Student: The target is DNA polymerase III subunit chi from an unclassified Ferrovum: MTRIDFYTHIQDQNLLAQKLIEKAWQQKKTIWVRAANQAQAEAIDLGLWQLHLTSVIPHCLSDDPLAKEVPIVIDAKGLAPWHYDCLVNLHPEQFDYFARFERLLEIVSTDEQDKQFARLRFQHYRNRGFEIYTHNMSRK

The starting design is an 86-residue minibinder: MRELRRRRRRLLDEFERVFPKEDVDKLRAFIDAALASDDEESVLDSIPELKRYFAVLQLRIPDEEIAEKLQEAVQALVAEIIREAR

Predicted structure:
Amino acid sequence: MTRIDFYTHIQDQNLLAQKLIEKAWQQKKTIWVRAANQAQAEAIDLGLWQLHLTSVIPHCLSDDPLAKEVPIVIDAKGLAPWHYDCLVNLHPEQFDYFARFERLLEIVSTDEQDKQFARLRFQHYRNRGFEIYTHNMSRK
Amino acid sequence: MRELRRRRRRLLDEFERVFPKEDVDKLRAFIDAALASDDEESVLDSIPELKRYFAVLQLRIPDEEIAEKLQEAVQALVAEIIREAR
């Protein structure tokens, strides 16, 4: 059953997404990233090449010709995923395919609208009986 | 500079033992494109394509120890390319 982790009070969602992707890659996990929009997907894609000067994490956008060949895919098109180890979610809308994943990582910014959408997603997961863990990242 | 040429030679020799000539030639081309400019900005602009090509190649290496060794070699080469451009 999918394990769900919420990371809340996040100032830089894209950076946290990149760090979570790097950690999952080091553990030999596949990663699907559900971005809120194309600009965010492109920023995460570029940021993974720049996270460390020497980073060689194999990834691409979901519409890239190589998308089926890499373990890390970043989607803003709403495609059905083809990797099911880890899901990183940054999109506000509720969705159902998360249940096919081993793990869902929810990244919630400090923006009030993002928090409100995240609360609705949280309630949706809880109503379906999933185990949810929350990590408040507001510490200094 | 001599360290950069040494790292390039070792890396390509190791890749030739694992990949067919066509794949190694493409990797060589990406490395040499990054080396072709003395301008730091041009070098940094070329590094993502080199990284992307290697990142895909590494997925085709069945032996994890060999894959790790090649990854470390590429990372060391990239670090040296950037250091020499400064």

Where do they meet?

Tutor: Mainly along the target's W49 and the following loop, H52 to P58. From binder helix 3, K51 and Q58 hydrogen-bond to that stretch's backbone, F54, A55 and L59 make nonpolar contacts, and R52 and R60 form salt bridges with target D64 and E69. Helix 4 adds Q71, Q75 and I82. All structures and outcomes here come from computation, not from measurement.

Student: Call the best design so far the parent. Is the mutant with Q58→V and Q71→W a stronger or weaker binder?

Tutor: Weaker, by prediction. In the parent, Q58 hydrogen-bonds to the backbone of target V56, and Q71 rests against that residue. The mutant cannot be placed reliably, so its contacts don't reveal which change is responsible.

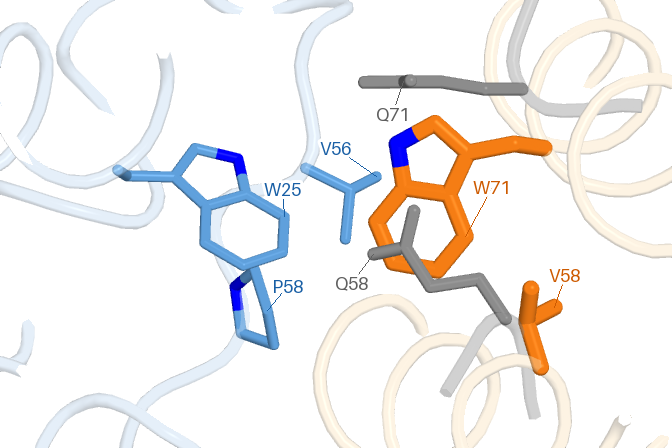
Q58→V and Q71→W near target W25, V56 and P58, with old side chains gray, new ones orange and target residues blue. Dashes in these pictures mark polar contacts in a single prediction; only those that persist from model to model count as bonds in the text.

Student: Should I worry about R52→K with Q71→A?

Tutor: No, predicted binding is about the same, and the parent stays. Lysine, also positive, keeps the contact with target W49 and the salt bridge to D64. Alanine no longer reaches target V56, and binder Q58 loses its hydrogen bond, with no evident net cost.

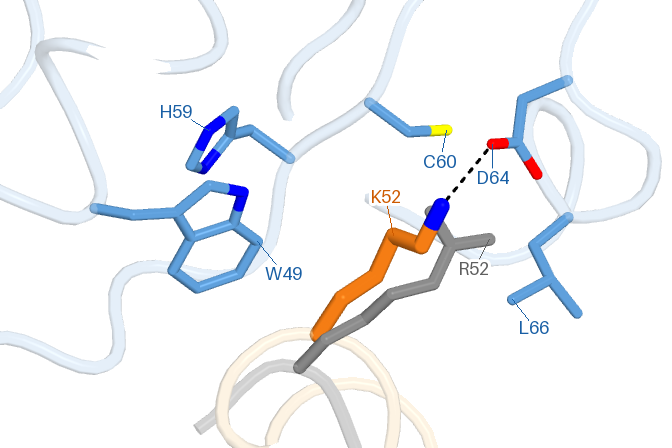
R52→K near target W49, D64 and L66.

Student: Which way does binding move with F54→A and I82→K?

Tutor: Sharply downward in the prediction. Binder F54 covered target V56 and I82 covered target L53, while the mutant has no dependable placement. Shrinking one hydrophobic side chain and charging the other plausibly leaves both patches exposed.

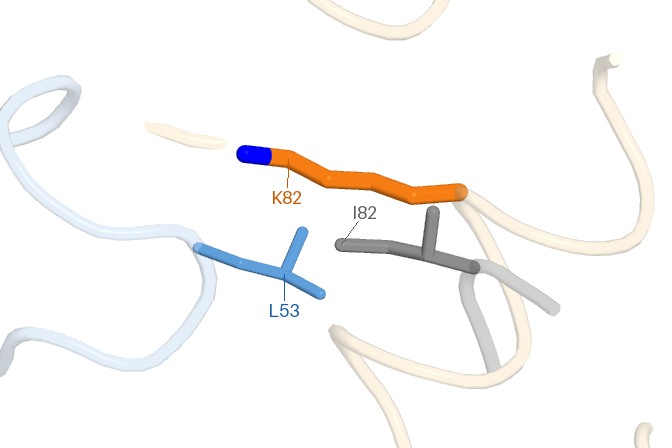
I82→K beside target L53.

Student: What do K51→V, R52→Y and L59→I do?

Tutor: They greatly impair predicted binding, leaving the docking uncertain. Binder K51 bonded to the backbone of target W49, H52, L53 and S55, which valine's side chain cannot do. Tyrosine removes the charge facing target D64, and isoleucine reshapes the side chain that met target P58, V70 and P71. Any of these could contribute.

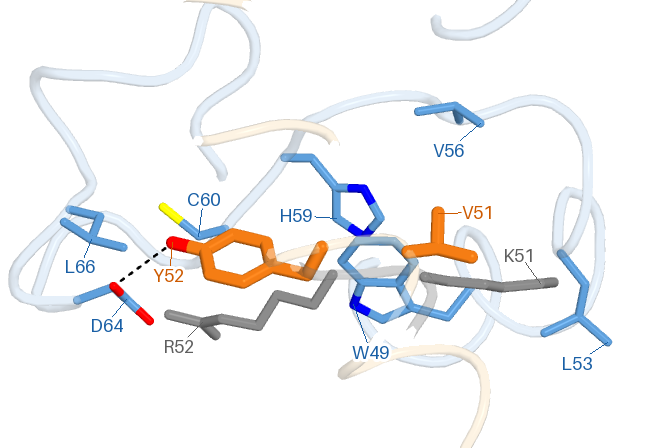
K51→V and R52→Y near target W49, L53, V56 and D64.

Student: Do P48→V and R52→K reduce the hold on the target?

Tutor: No, the predicted hold becomes far firmer, and this mutant becomes the parent. Neither residue at 48 contacts the target steadily, and K52 keeps target W49 but lacks the salt bridge. Elsewhere, binder K51, A55 and L59 gain contacts with target L53, V56 and W25, respectively. Proline disrupts helical hydrogen bonding, so removing it may settle helix 3, though that change isn't isolated.

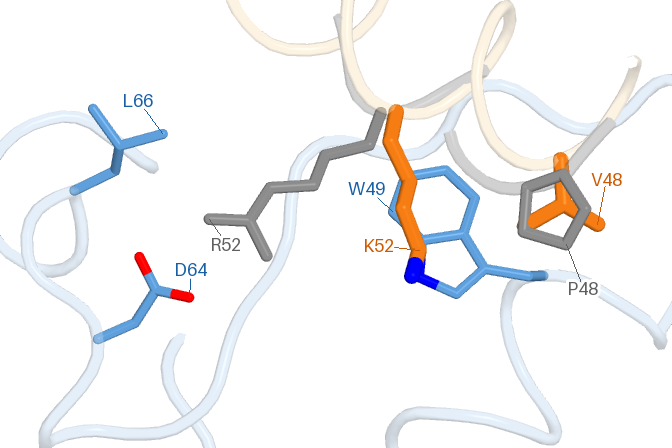
P48→V and R52→K near target W49, D64 and L66.

Student: Is the mutant with Q71→E and A73→G stronger or weaker?

Tutor: It is predicted to be weaker. Binder position 71 still touches target V56, and 73 makes no steady contact either way, so the contacts don't explain it. Flexible glycine may destabilize helix 4.

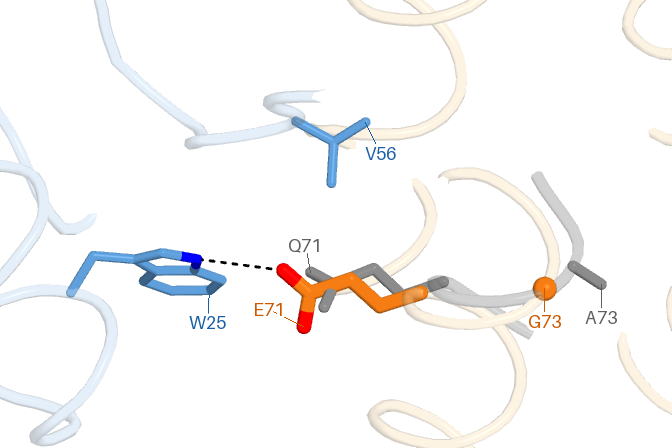
Q71→E and A73→G, with target W25 and V56.

Student: Is Q58→E with R86→Q cause for concern?

Tutor: Yes, binding is predicted to worsen greatly. E58 loses the backbone bond and only grazes target V56, while binder K51 and A55 lose some packing. The binder's last residue also gives up a faint contact with target L53. Glutamate resembles glutamine in shape but is charged and lacks its hydrogen-bond donor, which may suit this spot poorly.

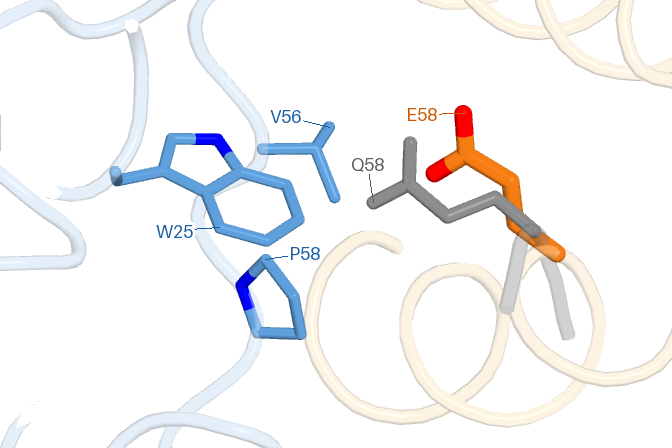
Q58→E near target W25, V56 and P58.

Student: In which direction do M1→S and S37→E take binding?

Tutor: Neither, by prediction, so the parent stays. Both are binder loop positions with no steady target contact before or after. The packing gained with P48→V and R52→K disappears here, suggesting that it wasn't the main source of that improvement.

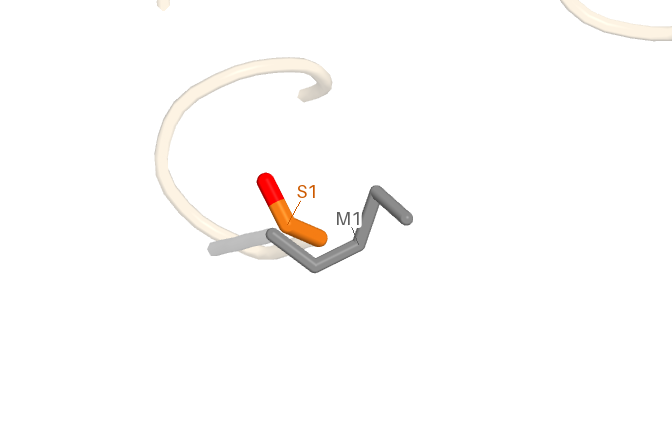
M1→S, with no target residue close enough to draw.

Student: Explain what K51→H, K52→A and E64→R do.

Tutor: They severely impair modelled binding, and no trustworthy complex emerges. Histidine is probably too short to reproduce K51's bonds to the target loop. Alanine also removes the side chain lying against target W49, whereas binder E64 only brushed target K28.

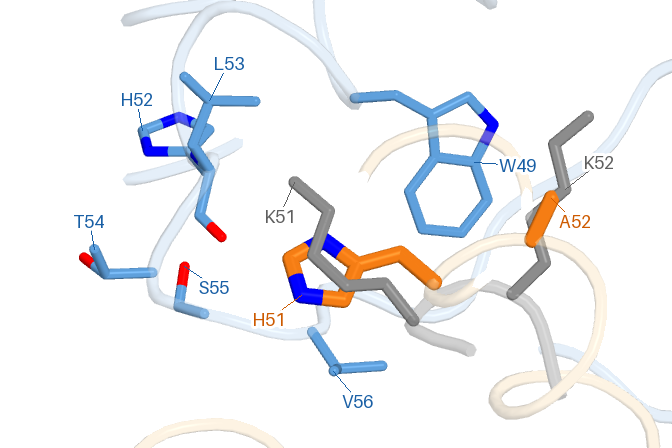
K51→H and K52→A near target W49 and H52 through V56.

Student: Do V48→Y, E64→P and Q71→E loosen the hold?

Tutor: No, the computed hold is firmer, and all three carry forward. Y48 reaches target W49, which valine didn't, while P64 drops the slight contact with target K28. E71 keeps target V56 and adds a hydrogen bond to target W25, whose ring NH suits a carboxylate. Binder Q58 now meets that tryptophan too. Since Q71→E also appeared in a losing mutant, the accompanying changes seem to matter.

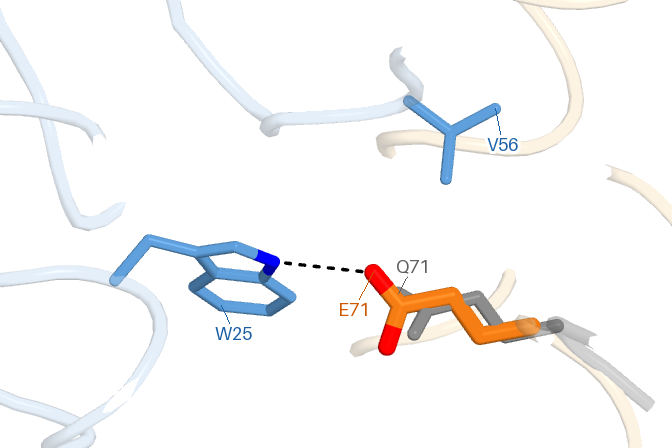
Q71→E near target W25 and V56.

Student: Do A33→E, K51→E and Q75→L make a stronger or weaker binder?

Tutor: A far weaker one, in the prediction. E51 still touches target W49 but loses the backbone bonds, as expected of a carboxylate facing carbonyl oxygens. The binder shifts, and its Q58 lets go of target W25 and V56. L75 spreads over target L53 through V56, where glutamine met only T54, without rescuing the mutant. Position 33 stays off the interface.

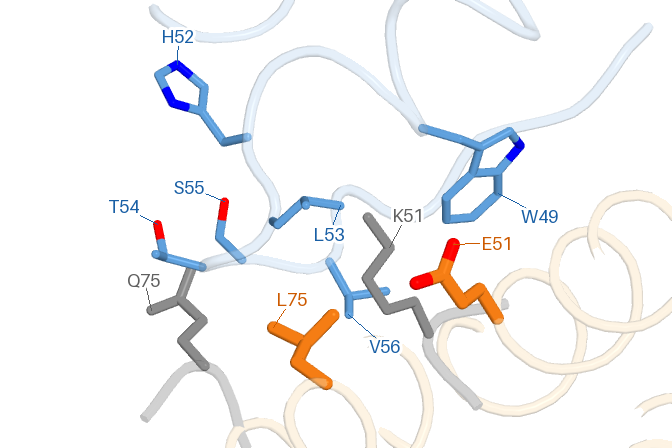
K51→E and Q75→L near target W49 and H52 through V56.

Student: Should F54→Y, Q58→R and V78→S worry me?

Tutor: Yes, predicted binding is much worse, with no reliable arrangement to inspect. In the parent, F54 meets target V56, Q58 meets target W25 and V56, and V78 meets target T54. Added bulk at 54 and 58 might crowd the loop, while serine offers it less nonpolar surface.

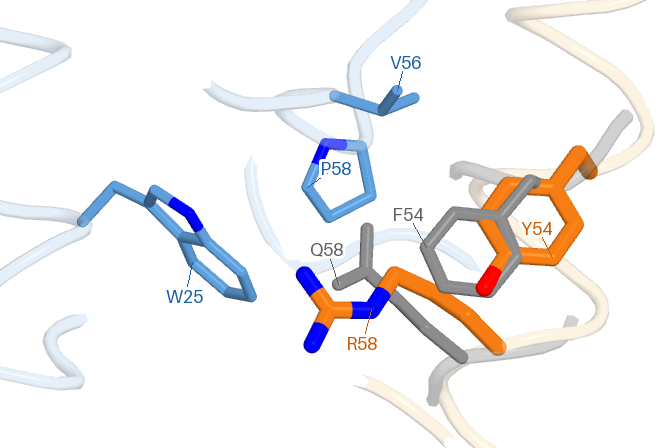
F54→Y and Q58→R near target W25, V56 and P58.

Student: Which way does binding go with S37→E and K51→E?

Tutor: Steeply downward, as computed, and the mutant finds no convincing fit. Binder position 37 had no steady contact, and S37→E was tolerated earlier. That points to the charge reversal at 51, which removes the donor for the target's backbone carbonyls.

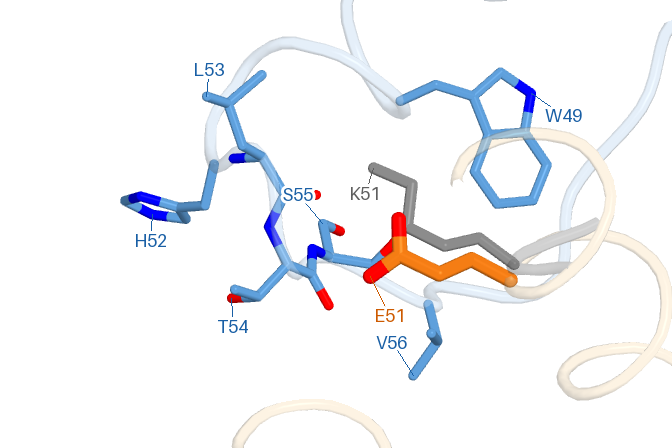
K51→E, overlaid on the parent's pose, near target W49 and H52 through V56.

Student: What does K51→E do together with E71→D?

Tutor: The pair heavily impairs predicted binding, and placement is again uncertain. Aspartate may fall short of target W25, which E71 bonded to, but K51→E is the likelier cause, given the other mutants carrying it.

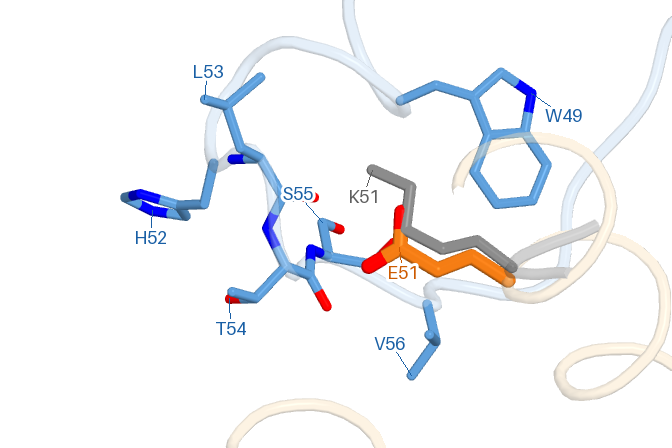
K51→E, laid onto the parent's pose, beside target W49, L53 and S55.

Student: Do K51→R and R86→T reduce the hold?

Tutor: No, the modelled hold tightens, making this the parent. R51 keeps the backbone bonds to target W49, L53 and S55, and adds bonds to the H52 backbone and S55 side chain. Arginine's broad positive tip can donate in several directions, which plausibly suits this loop. T86 loses a marginal contact with target L53, and binder A55 leaves target W49. Neither change is tested alone.

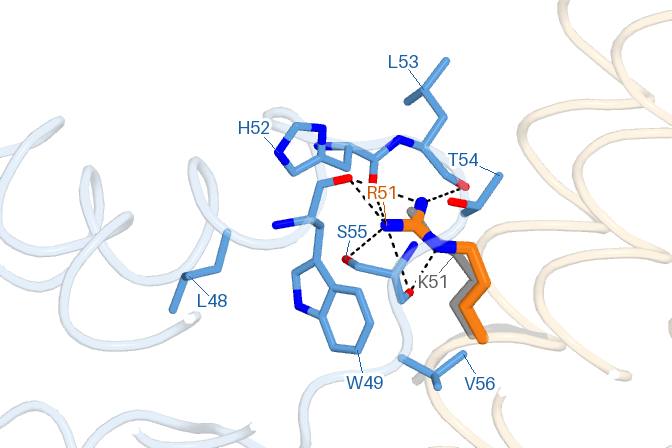
K51→R near target W49, H52, L53 and S55.

Student: Is the mutant with Y48→E, A55→E and L59→I stronger or weaker?

Tutor: Far weaker by prediction, with no clear bound position. Binder Y48 lay on target W49, A55 sat against target V56 and P58, and L59 met target W25, P58, V70 and P71. Glutamates probably suit these nonpolar surfaces badly, especially in a space that held alanine.

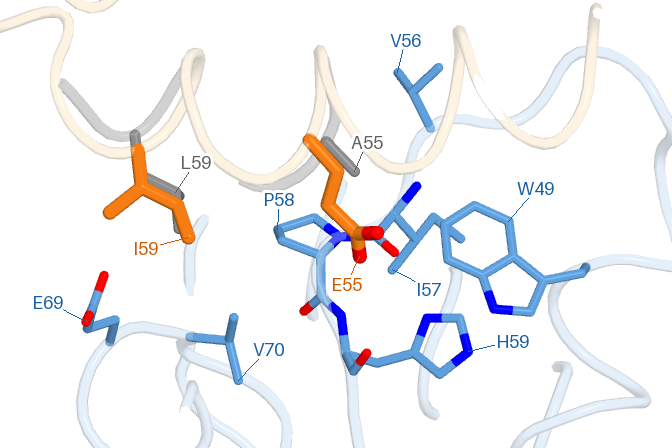
A55→E and L59→I, overlaid on the parent's pose, near target W49, V56, P58 and V70.

Student: Need I worry about Q58→M with I82→G?

Tutor: Yes, binding is expected to suffer badly. M58 loses glutamine's contacts with target W25 and V56, and G82 loses target L53. The binder shifts, and its R51 gives up some hydrogen bonds. Methionine lacks the amide, and glycine may also loosen helix 4.

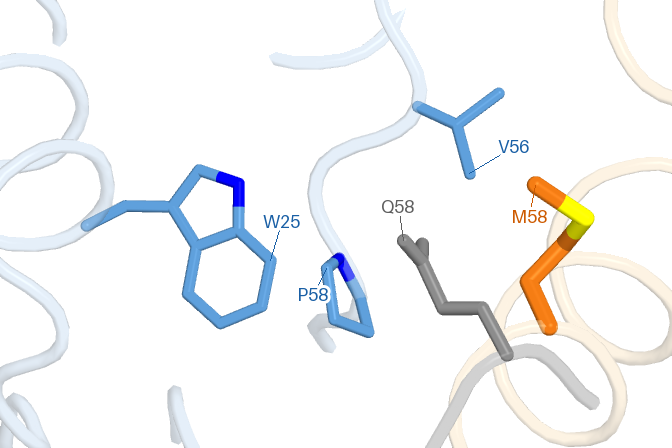
Q58→M near target W25, V56 and P58.

Student: What is the direction for A36→G with Q58→L?

Tutor: Downward: predicted binding deteriorates. Position 36 stays out of contact. L58 only skims target V56, without glutamine's backbone bond or packing on target W25, and binder E71 loses its bond to that tryptophan. Glutamine may therefore help organize neighboring contacts.

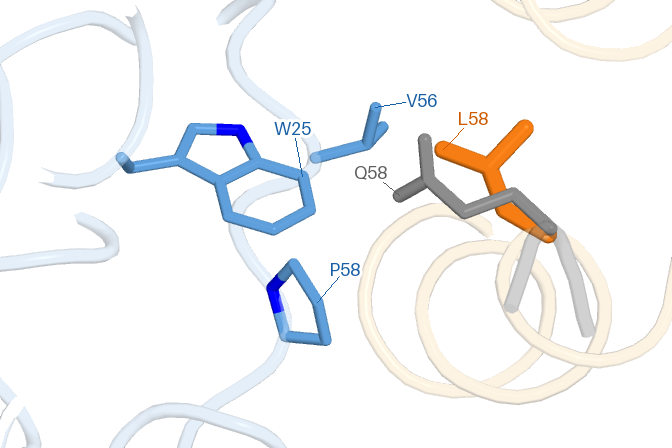
Q58→L near target W25, V56 and P58.

Student: Explain the effect of K52→V and L59→W.

Tutor: They strongly impair computed binding. V52 still touches target W49. W59 keeps target W25, V70 and P71 but loses P58, and binder Q58 comes away from target W25. Tryptophan may be too bulky here, and valine favors helices less than lysine does.

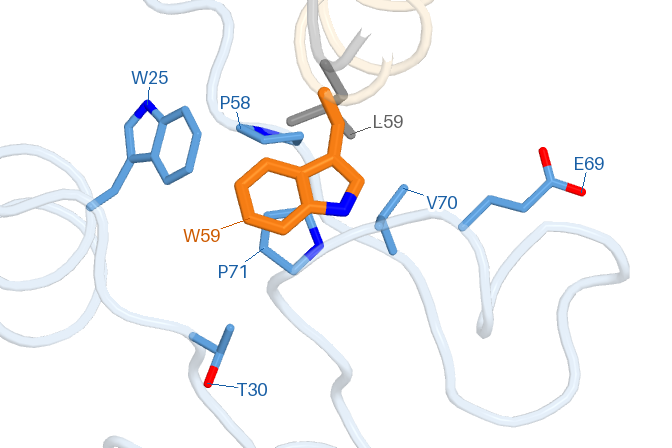
L59→W near target W25, P58, V70 and P71.

Student: Which design is best overall?

Tutor: The one carrying P48→Y, K51→R, R52→K, E64→P, Q71→E and R86→T. It is predicted to bind far better than the start, with a confidently modelled interface: MRELRRRRRRLLDEFERVFPKEDVDKLRAFIDAALASDDEESVLDSIYELRKYFAVLQLRIPDPEIAEKLEEAVQALVAEIIREAT

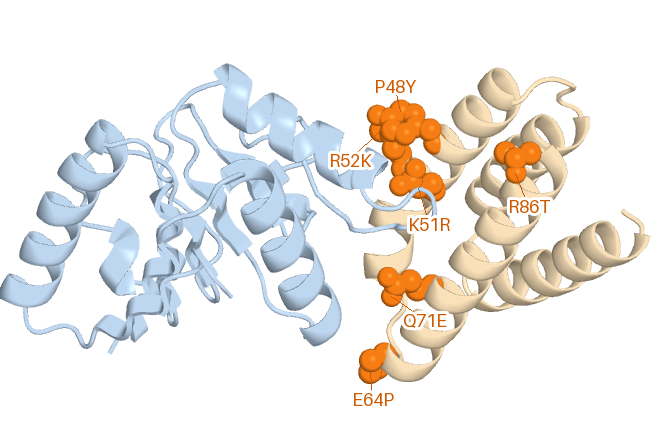
The final complex, with the target pale blue, the binder pale orange and side chains that differ from the start as orange spheres.

Student: What does this target want from a binder?

Tutor: The predictions favor a long, positive hydrogen-bond donor at binder position 51, arginine in the best design, facing the target backbone from W49 to S55. They favor glutamine at 58, against target W25 and V56, and the best design places E71 alongside, bonding to target W25 and pairing with K28.

Around these, they favor close packing: binder Y48 and K52 on target W49, F54 and a small A55 over target V56, L59 among target W25, P58, V70 and P71, and Q75, V78 and I82 along target T54 and L53.

They argue against acidic or short residues at 51, replacing Q58, adding bulk at 55 or 59, and stripping hydrophobic side chains from 54 and 82. Proline at 48 and new glycines in helices also look unfavorable. Because the changes came in groups, each single-position preference remains an inference.